Biochemist: The target is a YacP-like NYN domain protein from a Chlamydiota bacterium, possibly a single domain of it, and the binder is a 64-residue minibinder.

Target: MHYLIDGYNLLFRIPSEQKLSLKKRREALIEFLGDELRGIKGTLSIIFDSSEQIRDFPQVALSKNLEVIYAPKGRTADEYIIEMVEVSKNPKVLTVVSSDNGLSGQCRHLGAQTQSIEEFLAFAEKKQGRSTSSKPNYRETSSHIERLRKIFEEKLEKE

Starting design: NALARAQARHLVYDYRRMMKRGDGSVEQYRRLLAQMERVRPLIDEPNPELDEAIRETREYLRAQ

Predicted structure:
Amino acid sequence: MHYLIDGYNLLFRIPSEQKLSLKKRREALIEFLGDELRGIKGTLSIIFDSSEQIRDFPQVALSKNLEVIYAPKGRTADEYIIEMVEVSKNPKVLTVVSSDNGLSGQCRHLGAQTQSIEEFLAFAEKKQGRSTSSKPNYRETSSHIERLRKIFEEKLEKE
Amino acid sequence: NALARAQARHLVYDYRRMMKRGDGSVEQYRRLLAQMERVRPLIDEPNPELDEAIRETREYLRAQ
Repeated sequence: MHYLIDGYNLLFRIPSEQKLSLKKRREALIEFLGDELRGIKGTLSIIFDSSEQIRDFPQVALSKNLEVIYAPKGRTADEYIIEMVEVSKNPKVLTVVSSDNGLSGQCRHLGAQTQSIEEFLAFAEKKQGRSTSSKPNYRETSSHIERLRKIFEEKLEKE
Repeated sequence: NALARAQARHLVYDYRRMMKRGDGSVEQYRRLLAQMERVRPLIDEPNPELDEAIRETREYLRAQ
């Protein structure tokens, strides 16, 4: 299974009261997710647009087992994800993680699986053994986001 | 080398995108090939998709 995570869609669903630059918030999220997603089997890729991107090929880094992808110059994260699904020889092994219904609908039409941010976070927490619920619901999904927000804020307060 | 394998995966995806859309410039293919050639020796196992992408990009550039 290959998870394609819409990076800014996730980041902006985790509200922050801190006056940090978008870059610093992104970098903190990447480090946090690298630690939190270690229990998920398969390939994990988080995709960002980059306003500072000067190269016309994707840039790739790792945070633990999390692949961090900056879309090539002139491409948004949404376009990059759709294109990955379009050129996949087996889109059924791809899971697009986004709460943007337009992106998810297009990727599902192309044959990929989809999860909302909330569904993915609930799945990830279950794999870490943090949830006793066998099946998440929308209220439990909202609780997962709030717990993630608190952990994320605590990590930002550390150096 | 996990980073090299991740890099190869996404370089192959970008190669496939340019081939399917037919919108890559010669310079874009040169830069992509350079990246694929840098990454290939860092991967100790067989990688037929990367090998195919390298071979086909070389042929395209040779014909230009």

How does it sit?

Structural biologist: The structures and their effects on binding are all computed, with no experimental test. Binder helix 1 makes most of the contacts. Its L3 and Q7 lie against the target's strand around V60. Its H10 nestles among target P58, V60, I69 and M84 and hydrogen-bonds to E67 and Y80, while Y13, R16 and R17 follow the target helix bearing E83, M84 and V87. Binder helix 2 meets the target loop at D56 and F57.

Biochemist: We begin with the binder mutations A2V+R17K. What do the old residues touch?

Structural biologist: In helix 1, A2 grazes target L62, and R17 forms a salt bridge with target E83 while lying against the like-charged R75. Predicted affinity is essentially unchanged, so the starting design remains the working design. V2 rests on L62, and K17 still touches E83 but without the bridge. Keeping a positive charge there may be enough.

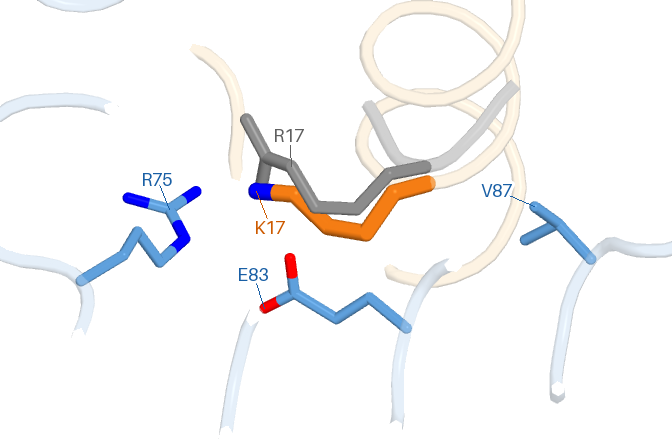
R17K beside target R75, E83 and V87, with the old side chain gray, the new one orange and target residues blue. Dashes in these pictures mark polar contacts in a single prediction; the description keeps to bonds found in a majority of the models.

Biochemist: What about A6E+E49D?

Structural biologist: A6 in helix 1 sits against target E67, and E49 in helix 3 only brushes target K89. The pair is predicted to destabilize the complex greatly and is dropped. The variant has no reliable placement, so I can only infer that glutamate crowds a spot suited to alanine, perhaps also repelling E67.

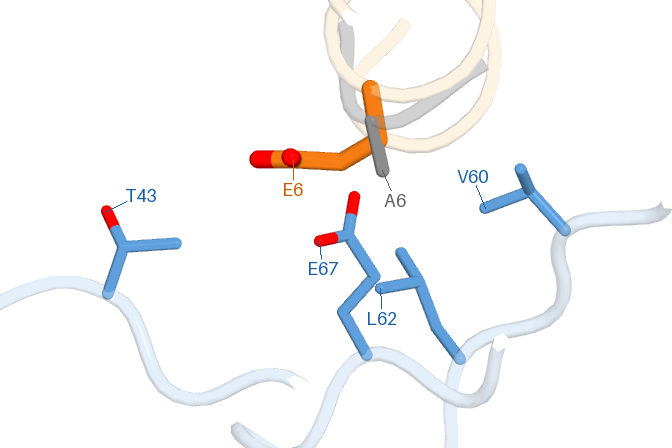
A6E with target T43, V60, L62 and E67.

Biochemist: And R9Y+E49Q?

Structural biologist: R9 in helix 1 pairs with target E67, and E49 is at the fringe by K89. Predicted affinity holds level, and neither mutation is kept. Y9 leans on target H2 and M84, while Q49 makes no lasting contact. The ring may compensate for the lost salt bridge, or the bridge may contribute little.

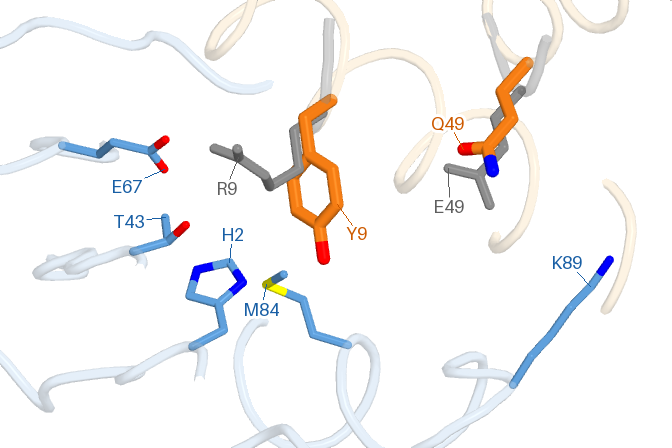
R9Y+E49Q with target H2, T43, E67, M84 and K89.

Biochemist: How does R9N+K20M fare?

Structural biologist: It replaces that same arginine, plus a helix 1 lysine that skims target E86 and V87. The modeled complex is about as stable as before, so the working design stands. N9 loses steady touch with the target, while M20 settles against E86 and V87. Two rounds now suggest that R9's salt bridge is dispensable.

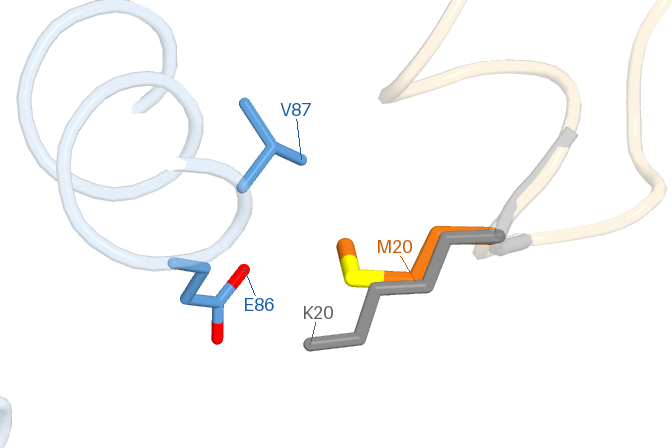
K20M with target E86 and V87.

Biochemist: Next is Y13Q+R17D.

Structural biologist: Y13 covers target M84, and R17 bridges to target E83. Predicted affinity falls sharply, and both mutations are discarded. No convincing bound arrangement emerges. Removing a ring from methionine and putting an acid beside E83 could each be costly, and this round cannot separate them.

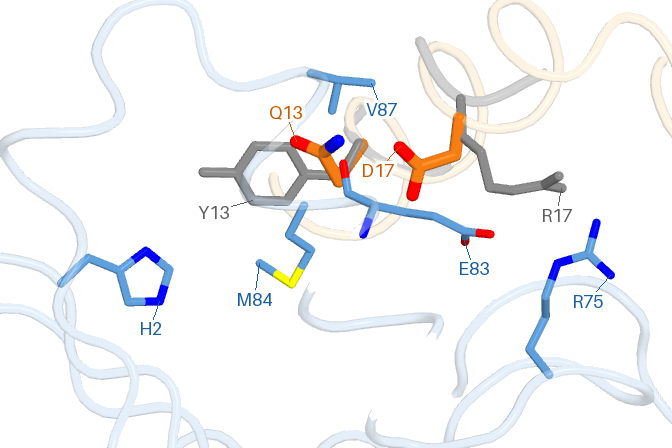
Y13Q+R17D overlaid on the earlier design's pose, with target H2, R75, E83, M84 and V87.

Biochemist: What happens with K20H+E49D?

Structural biologist: Both old residues are marginal, K20 by target E86 and V87, and E49 by target K89. Predicted affinity scarcely moves, and nothing is carried forward. H20 touches V87, and binder D49 and E52 both form salt bridges with K89, apparently for little gain. Since E49D is tolerated here, A6E becomes the likelier cause of the loss in round two.

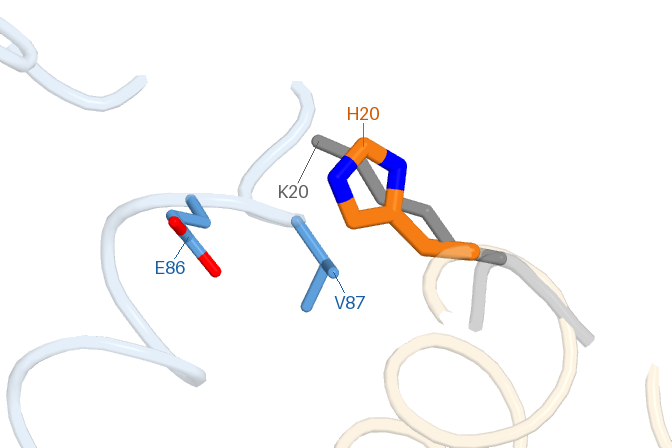
K20H with target E86 and V87.

Biochemist: And Q35H alone?

Structural biologist: Q35 in helix 2 lies against target F57. The mutation has no clear effect on predicted affinity and is left out. Histidine takes over the contact while binder R31 slips off F57, so the ring seems to offer no net advantage.

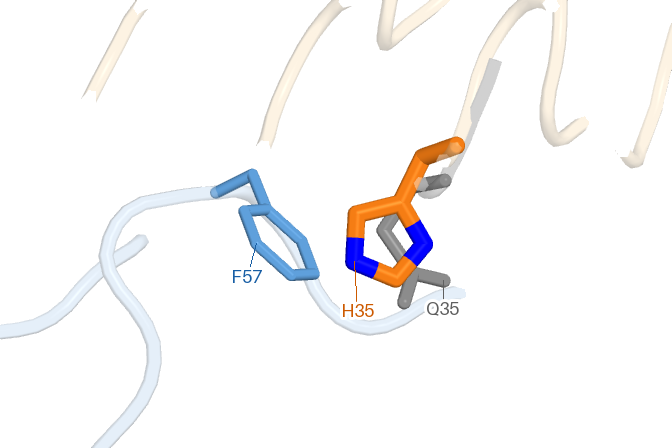
Q35H beside target F57.

Biochemist: What does A6R+Q7H do?

Structural biologist: A6 is next to target E67, and its neighbor Q7 rests on target V60. Together these are predicted to destabilize the complex severely, so we keep the working design. The binder's position becomes uncertain. Arginine might seem a natural partner for E67, but both charges at position 6 now accompany large losses. That points toward size, although Q7H may share the blame.

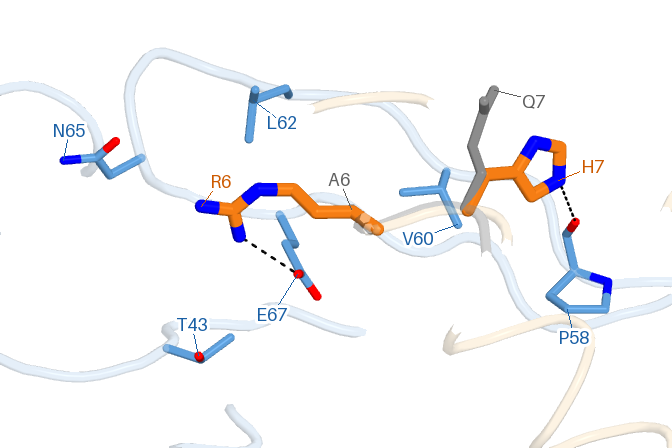
A6R+Q7H with target T43, P58, V60, L62, N65 and E67.

Biochemist: Then comes D14E.

Structural biologist: D14, midway along helix 1, touches target P58. Predicted affinity rises, and this variant becomes the working design. E14 keeps P58 and adds a salt bridge to target R75, probably because the extra methylene brings its carboxylate within reach. Binder L32 also meets target F57, while binder R17 gives up its bridge to E83.

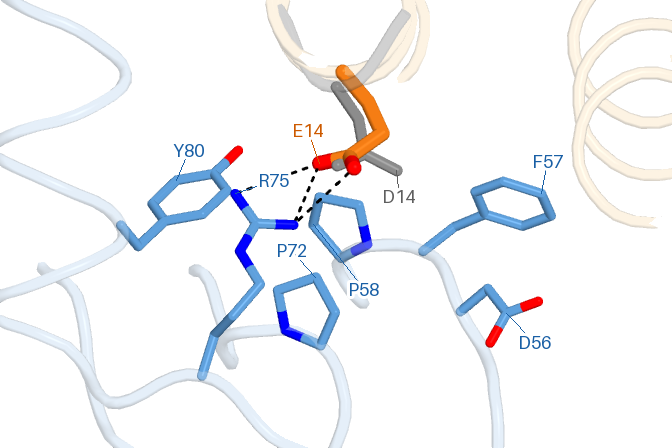
D14E with target D56, F57, P58, P72, R75 and Y80.

Biochemist: From there, what about L3A+E14Y?

Structural biologist: L3 spans target V60, A61 and L62, and E14 holds P58 and R75. Predicted affinity falls a long way, so L3 and E14 stay. A3 reaches only L62. Y14 lies against target F57, P58 and P72, but the bridge to R75 is gone. Binder Q7 gains hydrogen bonds to the target backbone and R17 regains E83, yet these apparently cannot offset the lost hydrophobic cover, the lost charge pair, or both.

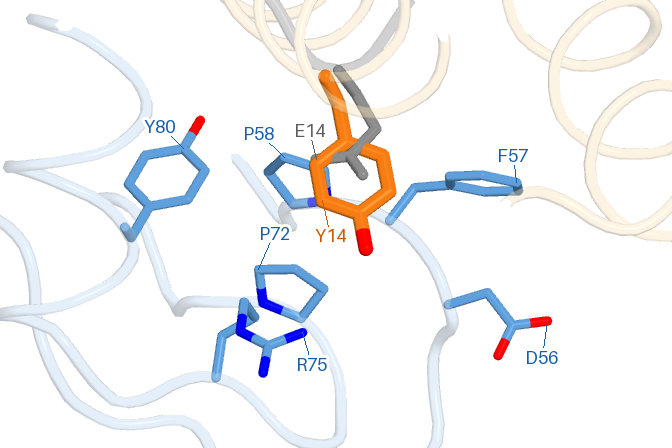
E14Y with target D56, F57, P58, P72, R75 and Y80.

Biochemist: How about A6F+R21S?

Structural biologist: A6 adjoins target E67, and R21, late in helix 1, currently bridges to target E83 and E86. This is predicted to destabilize the complex heavily and is set aside. The binder docks differently, with F6 among target I14, F32, L33, E36 and L121, and S21 without a regular partner. The ring probably cannot fit the original site, consistent with the other large residues at position 6, though losing R21 could contribute.

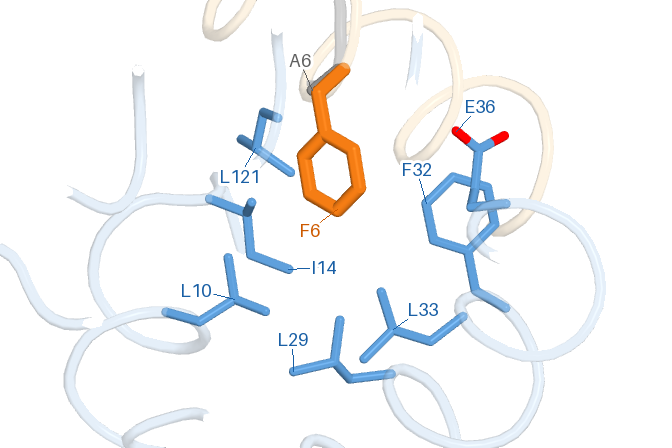
A6F in an overlay of the old and new binders, with target L10, I14, L29, F32, L33, E36 and L121.

Biochemist: And L11I+E14K?

Structural biologist: L11 in helix 1 has only glancing contact with target F57, while E14 touches P58 and pairs with R75. There is a steep fall in predicted affinity, and the working design stays. No dependable pose is found. A lysine facing R75 would turn attraction into repulsion, though the branched isoleucine may also disturb the helix.

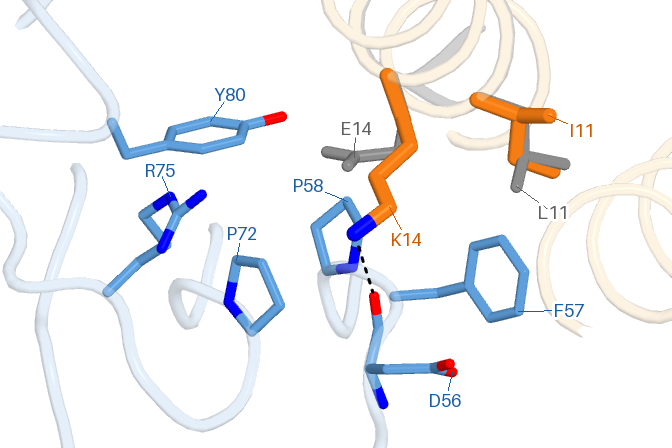
L11I+E14K with target D56, F57, P58, P72, R75 and Y80.

Biochemist: What of R31K?

Structural biologist: R31 in helix 2 bridges to target D56 and lies along F57. Predicted affinity is much the same, so arginine remains. Lysine preserves both interactions, suggesting that either long, positive side chain can serve.

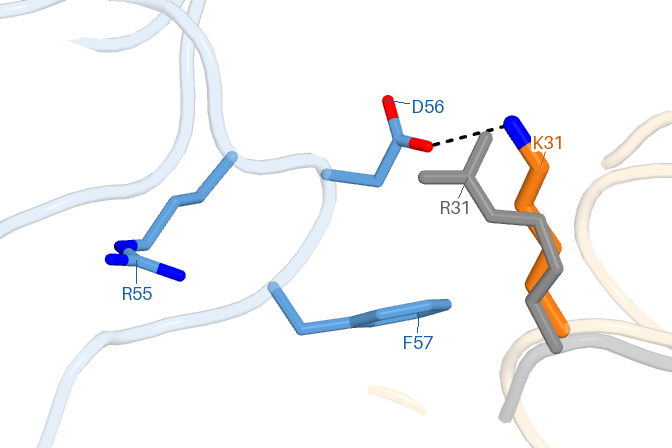
R31K with target R55, D56 and F57.

Biochemist: Now G24A+Q28K.

Structural biologist: G24 is in a binder loop with no stable target contact, and Q28 in helix 2 just skirts target D56 and F57. The pair is predicted to stabilize the complex, and both join E14 in the working design. K28 lies against F57, while A24 stays clear of the target. Binder R17 recovers its bridge to E83 as R21 lets go of E83 and E86. Lysine's hydrocarbon stem may suit the aromatic ring, and alanine may stiffen the loop, but neither is tested alone.

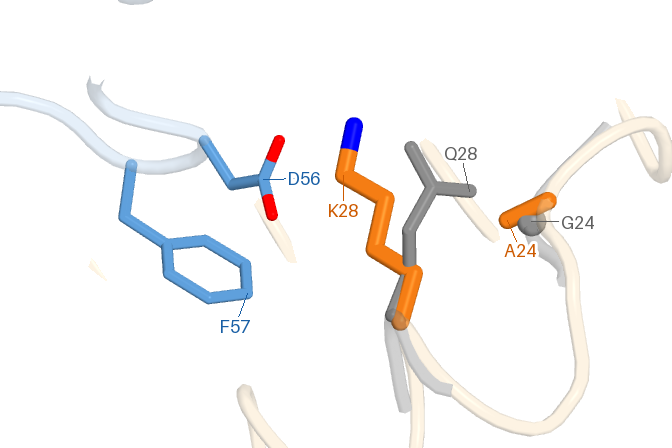
G24A+Q28K with target D56 and F57.

Biochemist: What comes of Y29W+Q35H?

Structural biologist: In helix 2, Y29 has no consistent target partner, and Q35 touches target F57. Predicted affinity stays put, and neither is adopted. W29 does not engage the target either, H35 drifts off F57, and binder Y13 picks up target V87. The contact at position 35 looks optional.

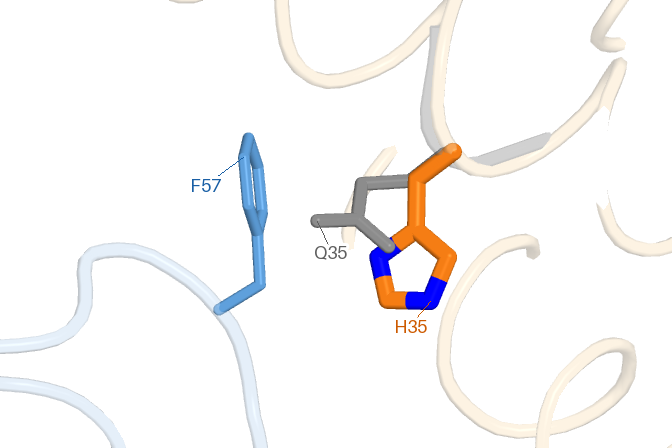
Q35H near target F57.

Biochemist: And E14Q+R31Y?

Structural biologist: E14 now touches target F57 as well as P58 and bridges to R75, while R31 pairs with target D56 and flanks F57. Predicted affinity falls, so both charged residues stay. Q14 keeps F57 and P58 but offers R75 only a hydrogen bond. Y31 meets target R55 and F57 without pairing with D56, and binder H10 loses P58. Giving up the salt bridges plausibly explains the decline, though their shares are unknown.

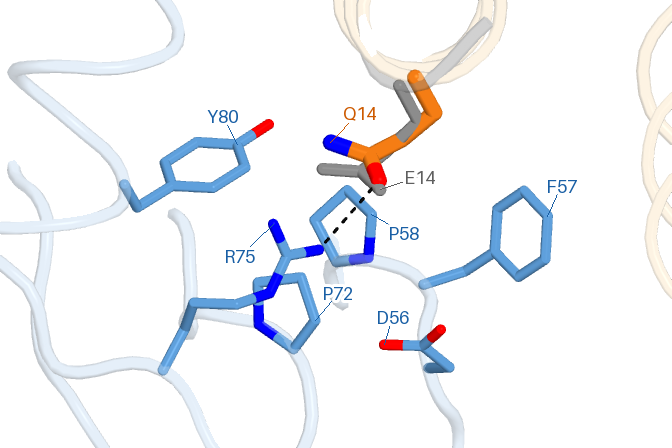
E14Q with target D56, F57, P58, P72, R75 and Y80.

Biochemist: What about A2P+Q35H?

Structural biologist: A2 is at the edge of target L62, and Q35 is against target F57. The computed effect is negligible, leaving the working design as it is. P2 remains peripheral and H35 keeps F57. Proline is probably tolerated because a helix's first turn does not need its backbone NH for a helical hydrogen bond.

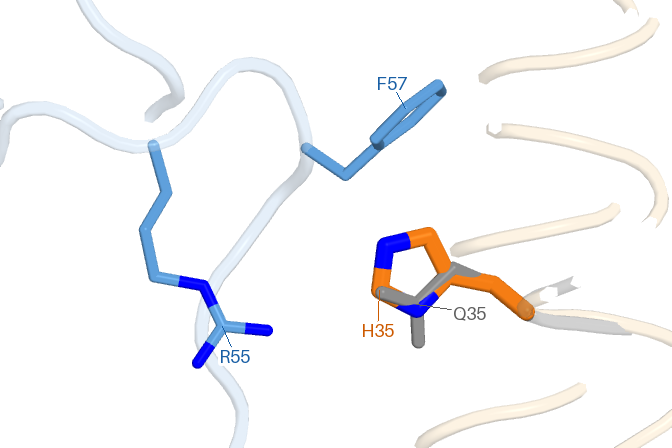
Q35H with target R55 and F57.

Biochemist: How does H10M+K20F turn out?

Structural biologist: H10 is surrounded by target P58, V60, I69, Y80 and M84 and hydrogen-bonds to E67 and Y80, whereas K20 hardly reaches E86 and V87. The combination is predicted to destabilize the complex and is not kept. M10 retains V60, I69 and M84 but loses the rest, including the hydrogen bonds, and F20 touches E86. Position 20 tolerates other substitutions, so I suspect the missing histidine, whose ring provides both shape and polar partners.

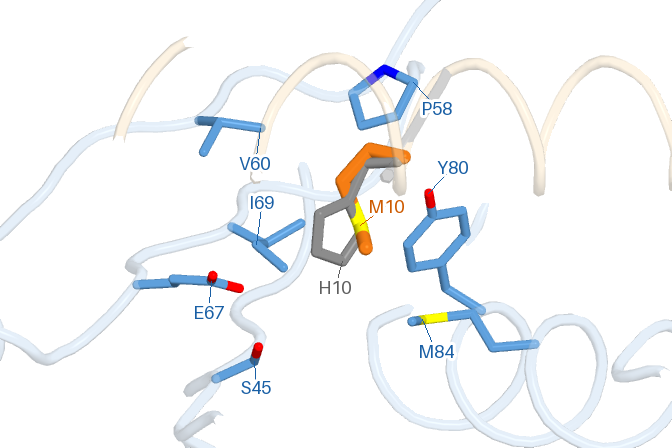
H10M with target S45, P58, V60, E67, I69, Y80 and M84.

Biochemist: And R17E?

Structural biologist: R17 bridges to target E83 while sitting against the positive R75. Reversing its charge makes predicted affinity fall, so arginine stays. E17 lies close to the acidic E83 and E86, and binder H10 loses its hydrogen bond to target E67. Repulsion from those acids seems to outweigh any relief near R75, which also fits the earlier results with lysine and aspartate.

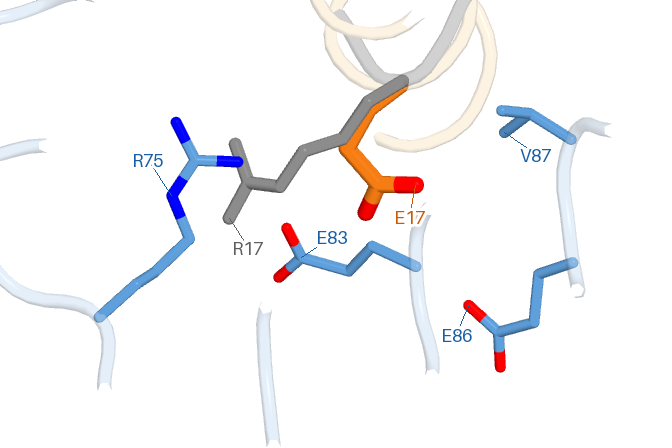
R17E with target R75, E83, E86 and V87.

Biochemist: Which design is best overall?

Structural biologist: The one carrying D14E+G24A+Q28K. Its predicted affinity is far above that of the start, and its interface is modeled with confidence.

Final design: NALARAQARHLVYEYRRMMKRGDASVEKYRRLLAQMERVRPLIDEPNPELDEAIRETREYLRAQ

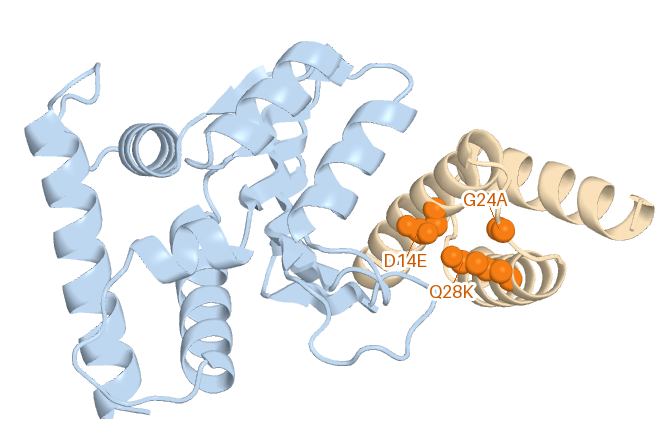
The whole final complex, with the target pale blue, the binder pale orange and side chains that differ from the start as orange spheres.

Biochemist: So what does this target want from a binder?

Structural biologist: Along binder helix 1, the predictions favor glutamate at 14, long enough to reach target R75, and a positive residue at 17 beside target E83. Those preferences have support from single mutations. Paired mutations suggest keeping a small residue at 6 against target E67, histidine at 10 for its fit and its hydrogen bonds to E67 and Y80, leucine at 3 over V60 to L62, and tyrosine at 13 on M84.

On helix 2, they favor side chains with long hydrocarbon portions around target F57, including lysine at 28, which comes with alanine at loop position 24, and arginine or lysine at 31 to pair with target D56. Binder positions 2, 9, 20, 35 and 49 look more forgiving. The changes to avoid, as modeled, are bulk at 6, an acid at 17, loss of the negative charge at 14, and trading the hydrogen-bonding ring at 10 for a purely hydrophobic chain.